The site on this bacterial MaoC family dehydratase posed a mixed chemical problem: nonpolar side chains on its strands lay beside a loop rich in serine and basic residues. A binder had to cover the former while supplying polar partners for the latter. All structures and binding outcomes described here were computed, not measured.

Target sequence: MSGPRRQTVTVPSDIPCPQRWFDDYEAGERFTFGSTTIDEAEIIEFGRKFDPQPFHIDPEAARHTVYGRLIASGWHTGSIMMRLLGEHLLGPSSMGSPGLDELRWLAPVHPGDRLTLVVEVLEMLPSRSKPDRGIVKMAHELVNQHGATVVRSVANMMIARRPRG

Starting 68-residue minibinder: PEFPDYRDDVEIFKLLGIPPGEETMRRIEELLDSDDPEDQAELKRLVDEEWDAYDERMHPAIAARRRR

Here is the predicted structure of the unmutated complex.
Amino acid sequence: MSGPRRQTVTVPSDIPCPQRWFDDYEAGERFTFGSTTIDEAEIIEFGRKFDPQPFHIDPEAARHTVYGRLIASGWHTGSIMMRLLGEHLLGPSSMGSPGLDELRWLAPVHPGDRLTLVVEVLEMLPSRSKPDRGIVKMAHELVNQHGATVVRSVANMMIARRPRG
Amino acid sequence: PEFPDYRDDVEIFKLLGIPPGEETMRRIEELLDSDDPEDQAELKRLVDEEWDAYDERMHPAIAARRRR
Repeated sequence: MSGPRRQTVTVPSDIPCPQRWFDDYEAGERFTFGSTTIDEAEIIEFGRKFDPQPFHIDPEAARHTVYGRLIASGWHTGSIMMRLLGEHLLGPSSMGSPGLDELRWLAPVHPGDRLTLVVEVLEMLPSRSKPDRGIVKMAHELVNQHGATVVRSVANMMIARRPRG
Repeated sequence: PEFPDYRDDVEIFKLLGIPPGEETMRRIEELLDSDDPEDQAELKRLVDEEWDAYDERMHPAIAARRRR
């Protein structure tokens, strides 16, 4: 009887993630990267540039919103998630992504929060027509210092297969 | 004779931002279950063509190498 999927798989391939090809992944693998902190200046800088709603750029105005205090833009937290993926997981085998099955913002992110990236490999889809690639479907989560998931995505990562010679 | 199982490619196509058109996808799906070699040749052609279109849009370096 095989074990349940989506539970901890503690010892996948020995190959570090940035050096992996498609066949070096398997469903059920989990990775943890980070942590990183987010501070008030970063929140305001991102908000001013990309999402200038009052609760992202002005701590005083934010006190009078439904959030009650300054919070990071959801696009900022998504960008932190992508940065950690690019720094720790994705490497030269990446062929980009056709998109996400979901993206959800699950809790506010405040100045001083410590965010950890958790990745789970959900499914592997090899192309039979194009033998140089496949899709690795992954759940990506940022988890705060309290163990709460603040953002989750399910992403389809197109990954090259190891050249055969 | 064994034919490649293109069901994985079809699942990938459903994940693309621009999947195959409805008529093309319907034809592909009709052909997946056929044991007829002519149907399997058509299936291979349709699947290869969809991947080639994807590479033309998204991986121009790959598409350029194919034309050489």

Binder helix 1 lay against the target's Leu125, Ile135 and Ser127, while helix 3 met Lys130, Arg133 and Met158. Below, residues numbered up to 68 belong to the binder, and higher numbers to the target. Each candidate was built on the baseline, the best design up to that point.

## Candidate 1

In simulations, D8S/D9E/Y54Q was predicted to bind less favorably than the baseline. Ser8 traded the salt bridge with target Arg128 for a hydrogen bond to the Pro126 backbone. Glu9 kept its hydrogen bonds but stopped packing against Arg128, and Gln54 left Met158. Leu16 and Trp51 also lost packing, so thinner coverage may have contributed.

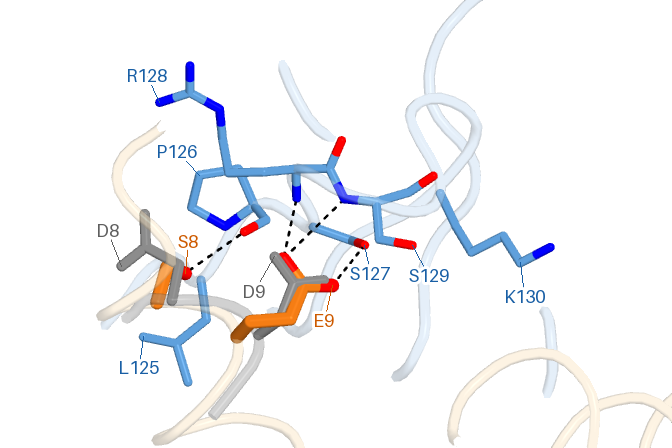
D9E and D8S near target Pro126 to Ser129, with old side chains gray, new ones orange and target residues blue. Dashes in these pictures mark polar contacts in a single prediction; the description keeps to bonds found in a majority of the models.

## Candidate 2

The prediction for I12W/L15Y/H59N was sharply reduced binding. No reliable pose emerged. Ile12 had nestled against target Leu125, Ser127 and Ile135, Leu15 against Asn156, and His59 against Met95. Tryptophan may have been too bulky for position 12, although it was not tested alone.

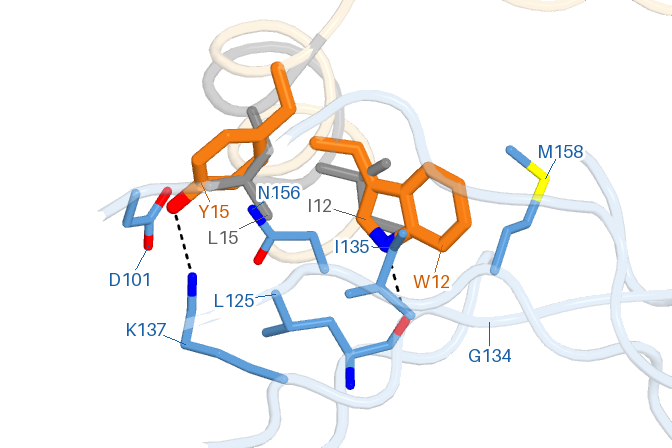
I12W and L15Y with target Leu125, Ile135 and Asn156.

## Candidate 3

Introducing D8E/L16R gave looser predicted binding. Glu8 lay against target Leu125 and Pro126 without the Arg128 salt bridge, and Glu11 came near the like-charged Glu123. Arg16 still touched Pro98, but its charge plausibly suited that nonpolar ring less than leucine had.

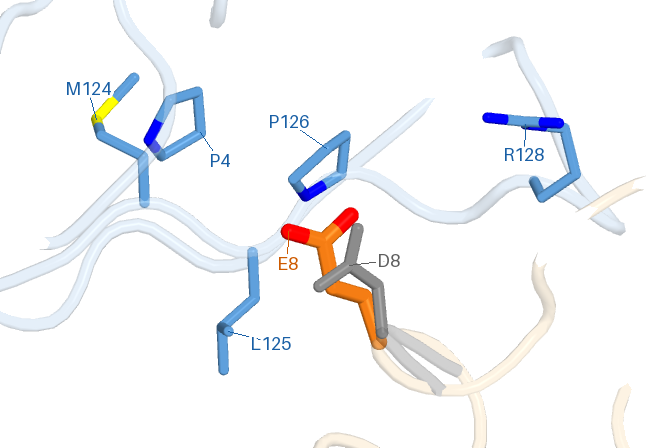
D8E with target Leu125, Pro126 and Arg128.

## Candidate 4

For D8A/D9F/I12E/L15Y, modelled association was disfavored relative to the baseline. The pose shifted, and Glu12 took over the hydrogen bonds that Asp9 had made to the target loop, abandoning Leu125 and Ile135. Ala8 and Phe9 only packed against the loop. Tyr15 spread across Pro98, Ile135 and Asn156, and Asp5 paired with Arg128, but these gains apparently did not compensate.

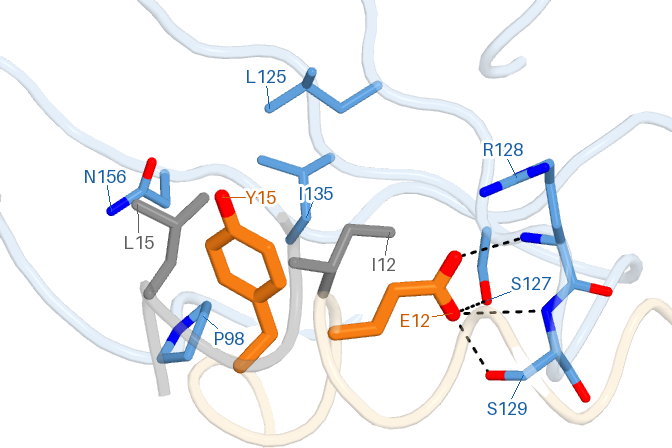
I12E and L15Y with target Pro98, Ser127, Ser129 and Ile135.

## Candidate 5

By the model's reckoning, D9Q/I12F/D48N/W51F was a much weaker binder. Its placement was uncertain. The substitutions replaced Asp9, Asp48 and Trp51, all hydrogen-bond partners of target Ser127 or Ser129, and enlarged the neighboring Ile12. Phenylalanine lacks tryptophan's ring NH, but no single cause could be identified.

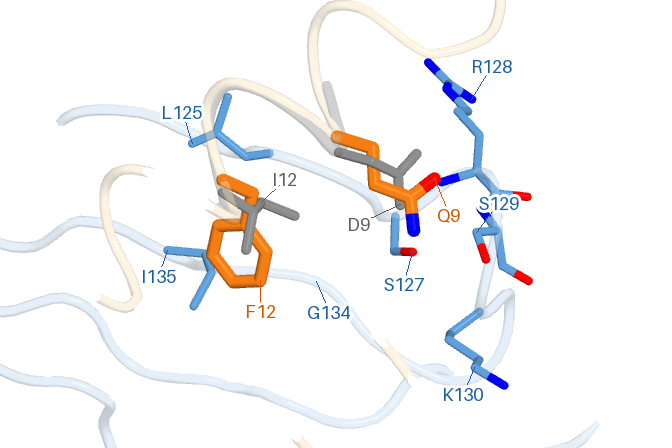
D9Q and I12F laid onto the earlier pose, near target Leu125, Ser127 and Ile135.

## Candidate 6

E2R/D8T was expected to make binding stronger. Thr8 gave up the salt bridge with target Arg128 and packed against Leu125 as well as Pro126, while Pro4 settled against Arg128. That salt bridge therefore seemed dispensable, and a small branched side chain may have suited the nonpolar surface. Arg2 made no stable contact, though its contribution could not be excluded. This design became the baseline.

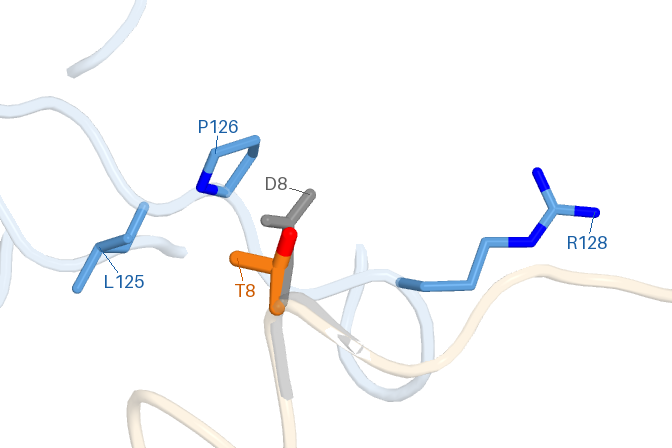
D8T with target Leu125, Pro126 and Arg128.

## Candidate 7

The V47I/D48S variant was computed to bind less favorably than the baseline. Position 47 only grazed target Ser129 with either side chain. Asp48 had hydrogen-bonded to that serine, whereas the shorter Ser48 scarcely reached it, a likely source of the loss.

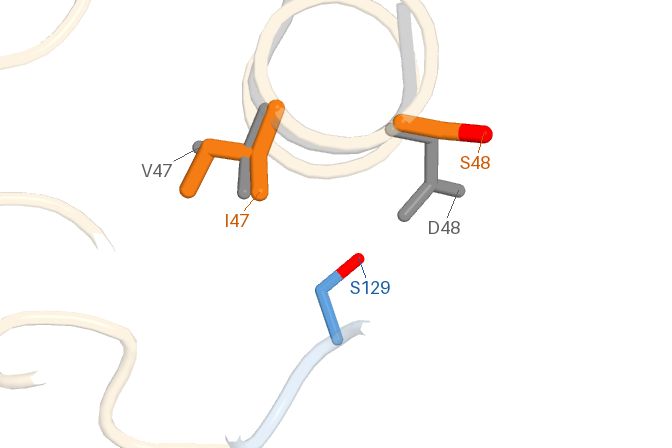
D48S and V47I beside target Ser129.

## Candidate 8

For P4S/Y6A/D9E, the predicted call was a large drop in binding. The complex could not be modelled reliably. Pro4 and Tyr6 had both rested against target Arg128, and Asp9 had bonded to the backbone there. Removing the rings while lengthening the acid may have undermined this grip.

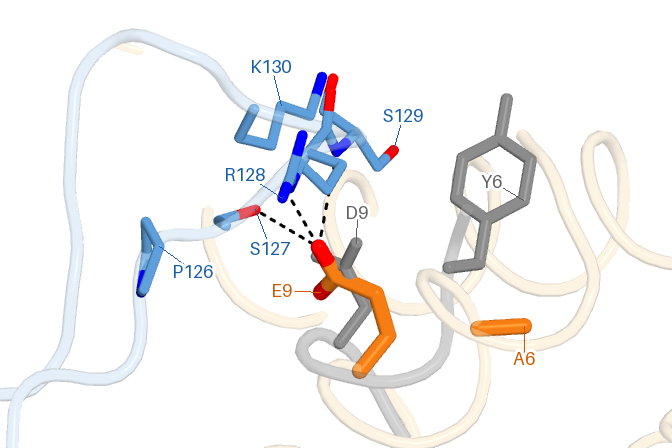
D9E and Y6A beside target Ser127, Arg128 and Ser129.

## Candidate 9

With D5S/L15Q/V47I/I62A, computed binding became much looser. Gln15 kept its packing against target Asn156 and added hydrogen bonds to it and Lys137. Ser5 and Ile47 remained marginal, and Ala62 lost faint contacts with Met95 and Arg133. The contacts did not readily explain the decline, although new hydrogen bonds do not always repay the cost of displacing water.

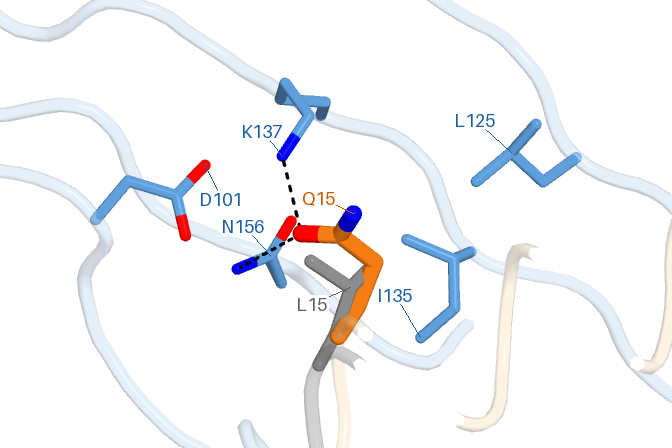
L15Q with target Lys137 and Asn156.

## Candidate 10

For L15I/I62L, predicted association was about on par with the baseline. Ile15 reached target Pro98 in addition to Asn156, and Leu62 stayed at the fringe, near Met95, Asp132 and Arg133. These conservative exchanges were not retained at this stage.

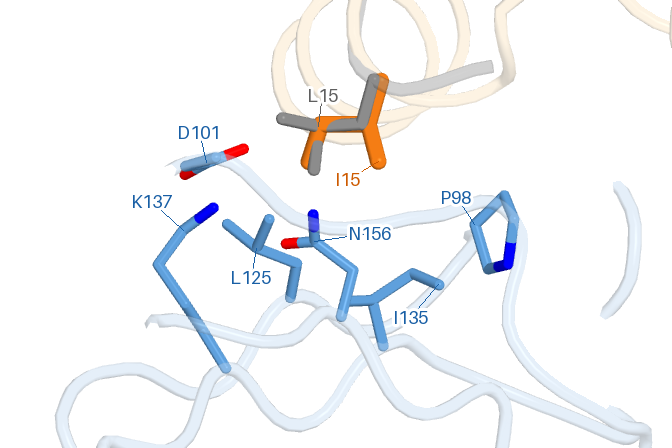
L15I with target Pro98, Ile135 and Asn156.

## Candidate 11

The model rated L15I/E22S/I62L/R66Q a stronger binder than the baseline. Ile15 and Leu62 behaved as in candidate 10, pointing to E22S and R66Q as the difference. Ser22 lay off the interface. Gln66 removed a positive charge beside target Lys130, which gained a salt bridge with Asp55, so relief of repulsion was the likelier explanation. All four substitutions were carried forward.

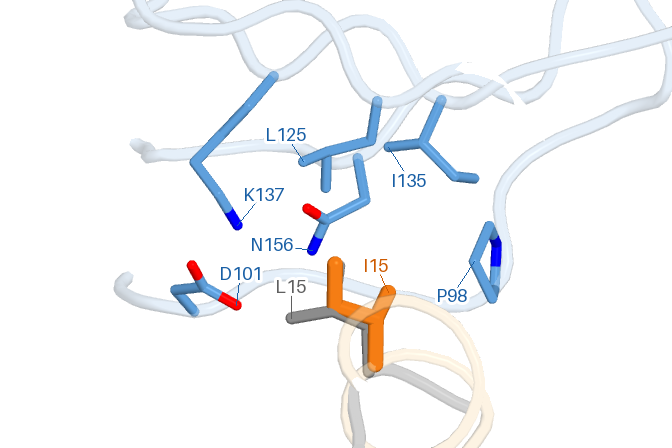
L15I near target Pro98, Lys137 and Asn156.

## Candidate 12

There was reason to expect much weaker binding from I12T/L62F. The smaller, polar Thr12 only brushed target Leu125 and Ile135, where isoleucine had packed, and Phe62 remained peripheral. Thr8 exchanged its packing for a hydrogen bond to the Pro126 backbone, and the Asp55–Lys130 salt bridge disappeared. Poorer coverage of the nonpolar patch probably contributed.

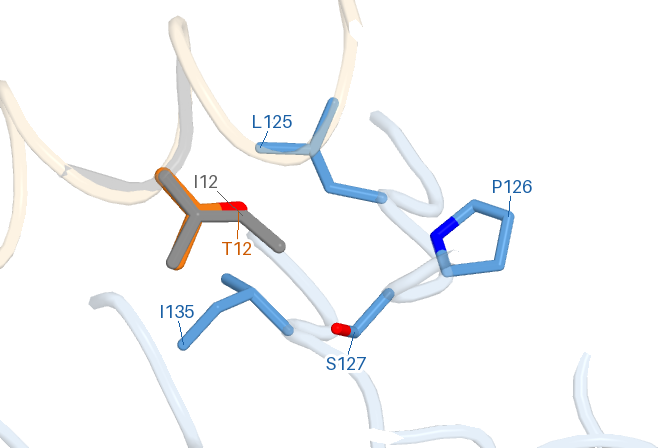
I12T with target Leu125, Ser127 and Ile135.

## Candidate 13

Simulations predicted that D9N/Y54W would bind far less favorably than the baseline. No dependable binding geometry was found. Asn9 replaced a carboxylate well suited to the backbone NH groups of target Arg128 and Ser129, and Trp54 enlarged the ring that had rested on Met158. Either could have been responsible.

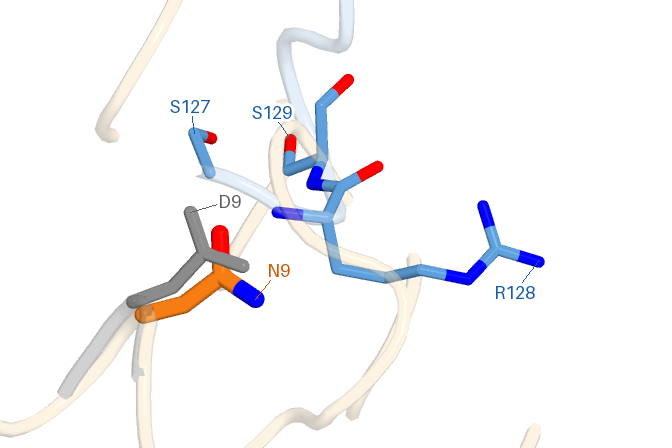
D9N laid onto the earlier pose, beside target Ser127, Arg128 and Ser129.

## Candidate 14

P4E/I12L/H59Y/Q66F was predicted to reduce binding greatly. Glu4 left target Arg128 for Pro126 and a salt bridge with Arg161. Leu12 and Tyr59 kept their predecessors' contacts, Phe66 had no steady partner, and Ile15 lost Pro98. These modest changes left the size of the loss unexplained.

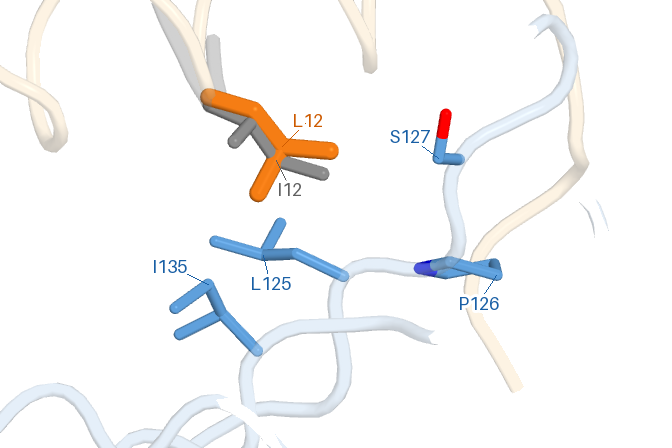
I12L with target Leu125, Ser127 and Ile135.

## Candidate 15

Introducing E11D/I15V/D48E led to far looser modelled binding. The binder could not be placed with confidence. The substitutions shortened side chains that had reached target Leu125, Pro98 and Asn156, and lengthened the partner of Ser129. Reach may thus have mattered even where chemical character was preserved.

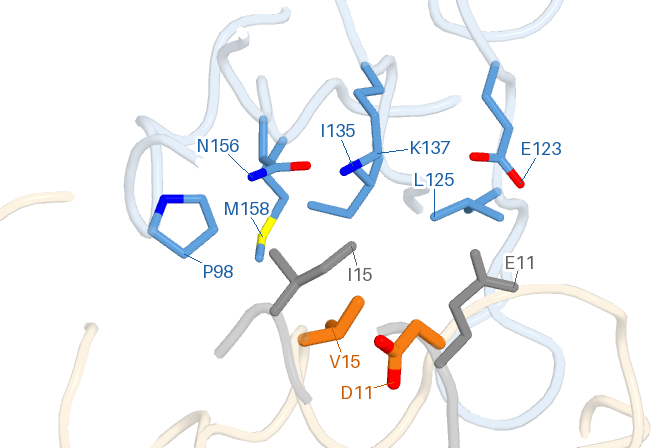
I15V and E11D laid onto the earlier pose, near target Pro98, Glu123, Leu125 and Asn156.

## Candidate 16

For F13L/I18V/I28M, computed association was favored over the baseline. None of these positions touched the target steadily, before or after. However, the Asp5 backbone gained a hydrogen bond to target Arg128, and Asp9 and Trp51 now packed against Ser129. Repacking within the binder may have improved its fit around the loop. This design became the baseline.

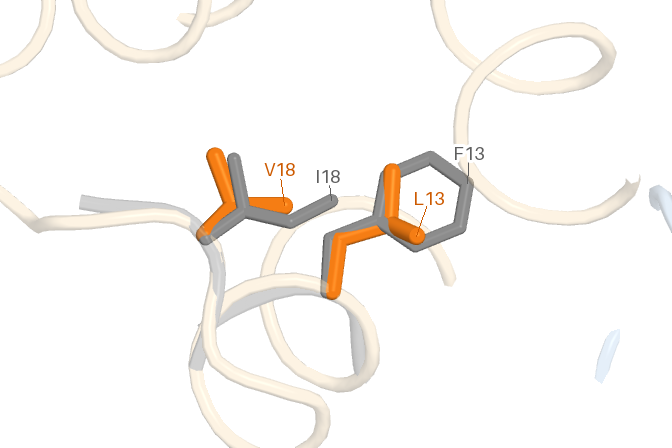
F13L and I18V, with no target residue close enough to be drawn.

## Candidate 17

By the model's estimate, I15A/P19G/H59S/Q66R was a far weaker binder. Ala15 lost target Pro98, Ser59 lost Met95 entirely, and Arg66 restored the positive charge near Lys130. Each plausibly contributed, and Gly19, off the interface, may have loosened its loop.

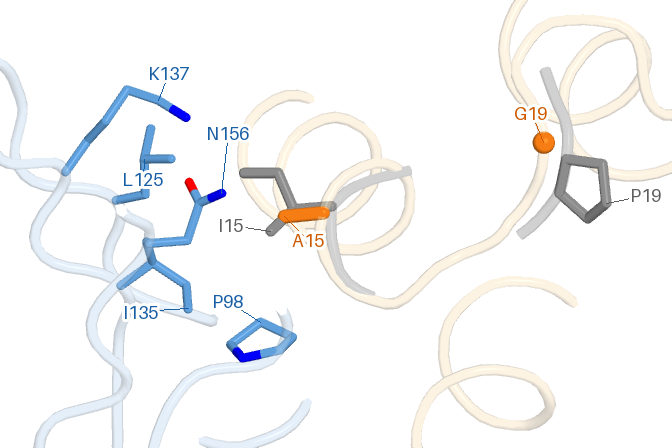
I15A and P19G, with target Pro98 and Asn156.

## Candidate 18

L16K/H59M was expected to weaken binding substantially. Lys16 still met target Pro98 but, like arginine earlier, brought charge to a nonpolar contact. Met59 packed against Met95 and Met158 yet lacked histidine's hydrogen bond to the Met95 backbone. The two effects could not be separated.

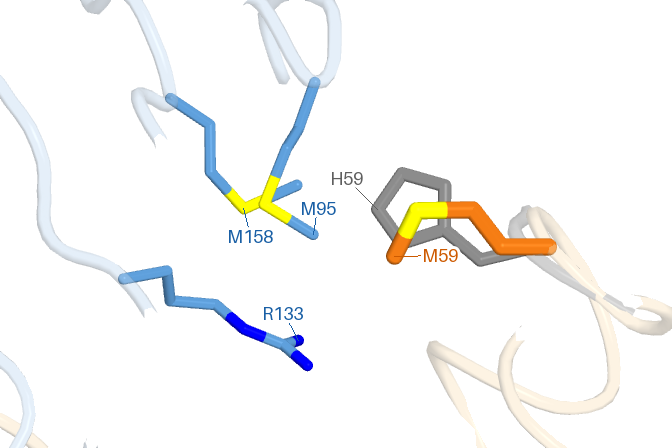
H59M with target Met95, Arg133 and Met158.

## What the predictions favored

Candidate 16 was the best design overall, with a confidently modelled interface and much stronger predicted binding than the start. It carried E2R/D8T/F13L/L15I/I18V/E22S/I28M/I62L/R66Q.

Final sequence: PRFPDYRTDVEILKILGVPPGSETMRRMEELLDSDDPEDQAELKRLVDEEWDAYDERMHPALAARQRR

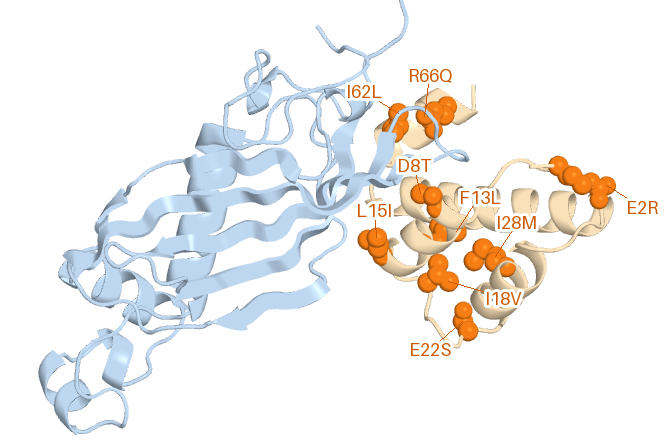
The final complex, with the target pale blue, the binder pale orange and side chains that differ from the start as orange spheres.

Because substitutions came in groups, preferences at single positions remained inferences. At the target's Ser127–Ser129 loop, the predictions favored short acids at binder positions 9 and 48, Trp51 bonded to Ser127, and the rings of Pro4 and Tyr6 against Arg128. On the nonpolar surface, they favored Ile12 on Leu125 and Ile135, a compact Thr8 beside it, leucine or isoleucine at 15, Leu16 on Pro98, and Tyr54 on Met158. His59 supplied both packing and a hydrogen bond at Met95. Target Lys130 and Arg133 were best met by Asp52 and Asp55, with a neutral residue at 66.

The predictions argued against bulky or polar replacements for Ile12, any tested departure from Asp9 or Asp48, and positive charge facing Pro98 or Lys130. Extra hydrogen bonds or salt bridges did not ensure improvement, whereas conservative changes away from the interface could help once these anchors were in place.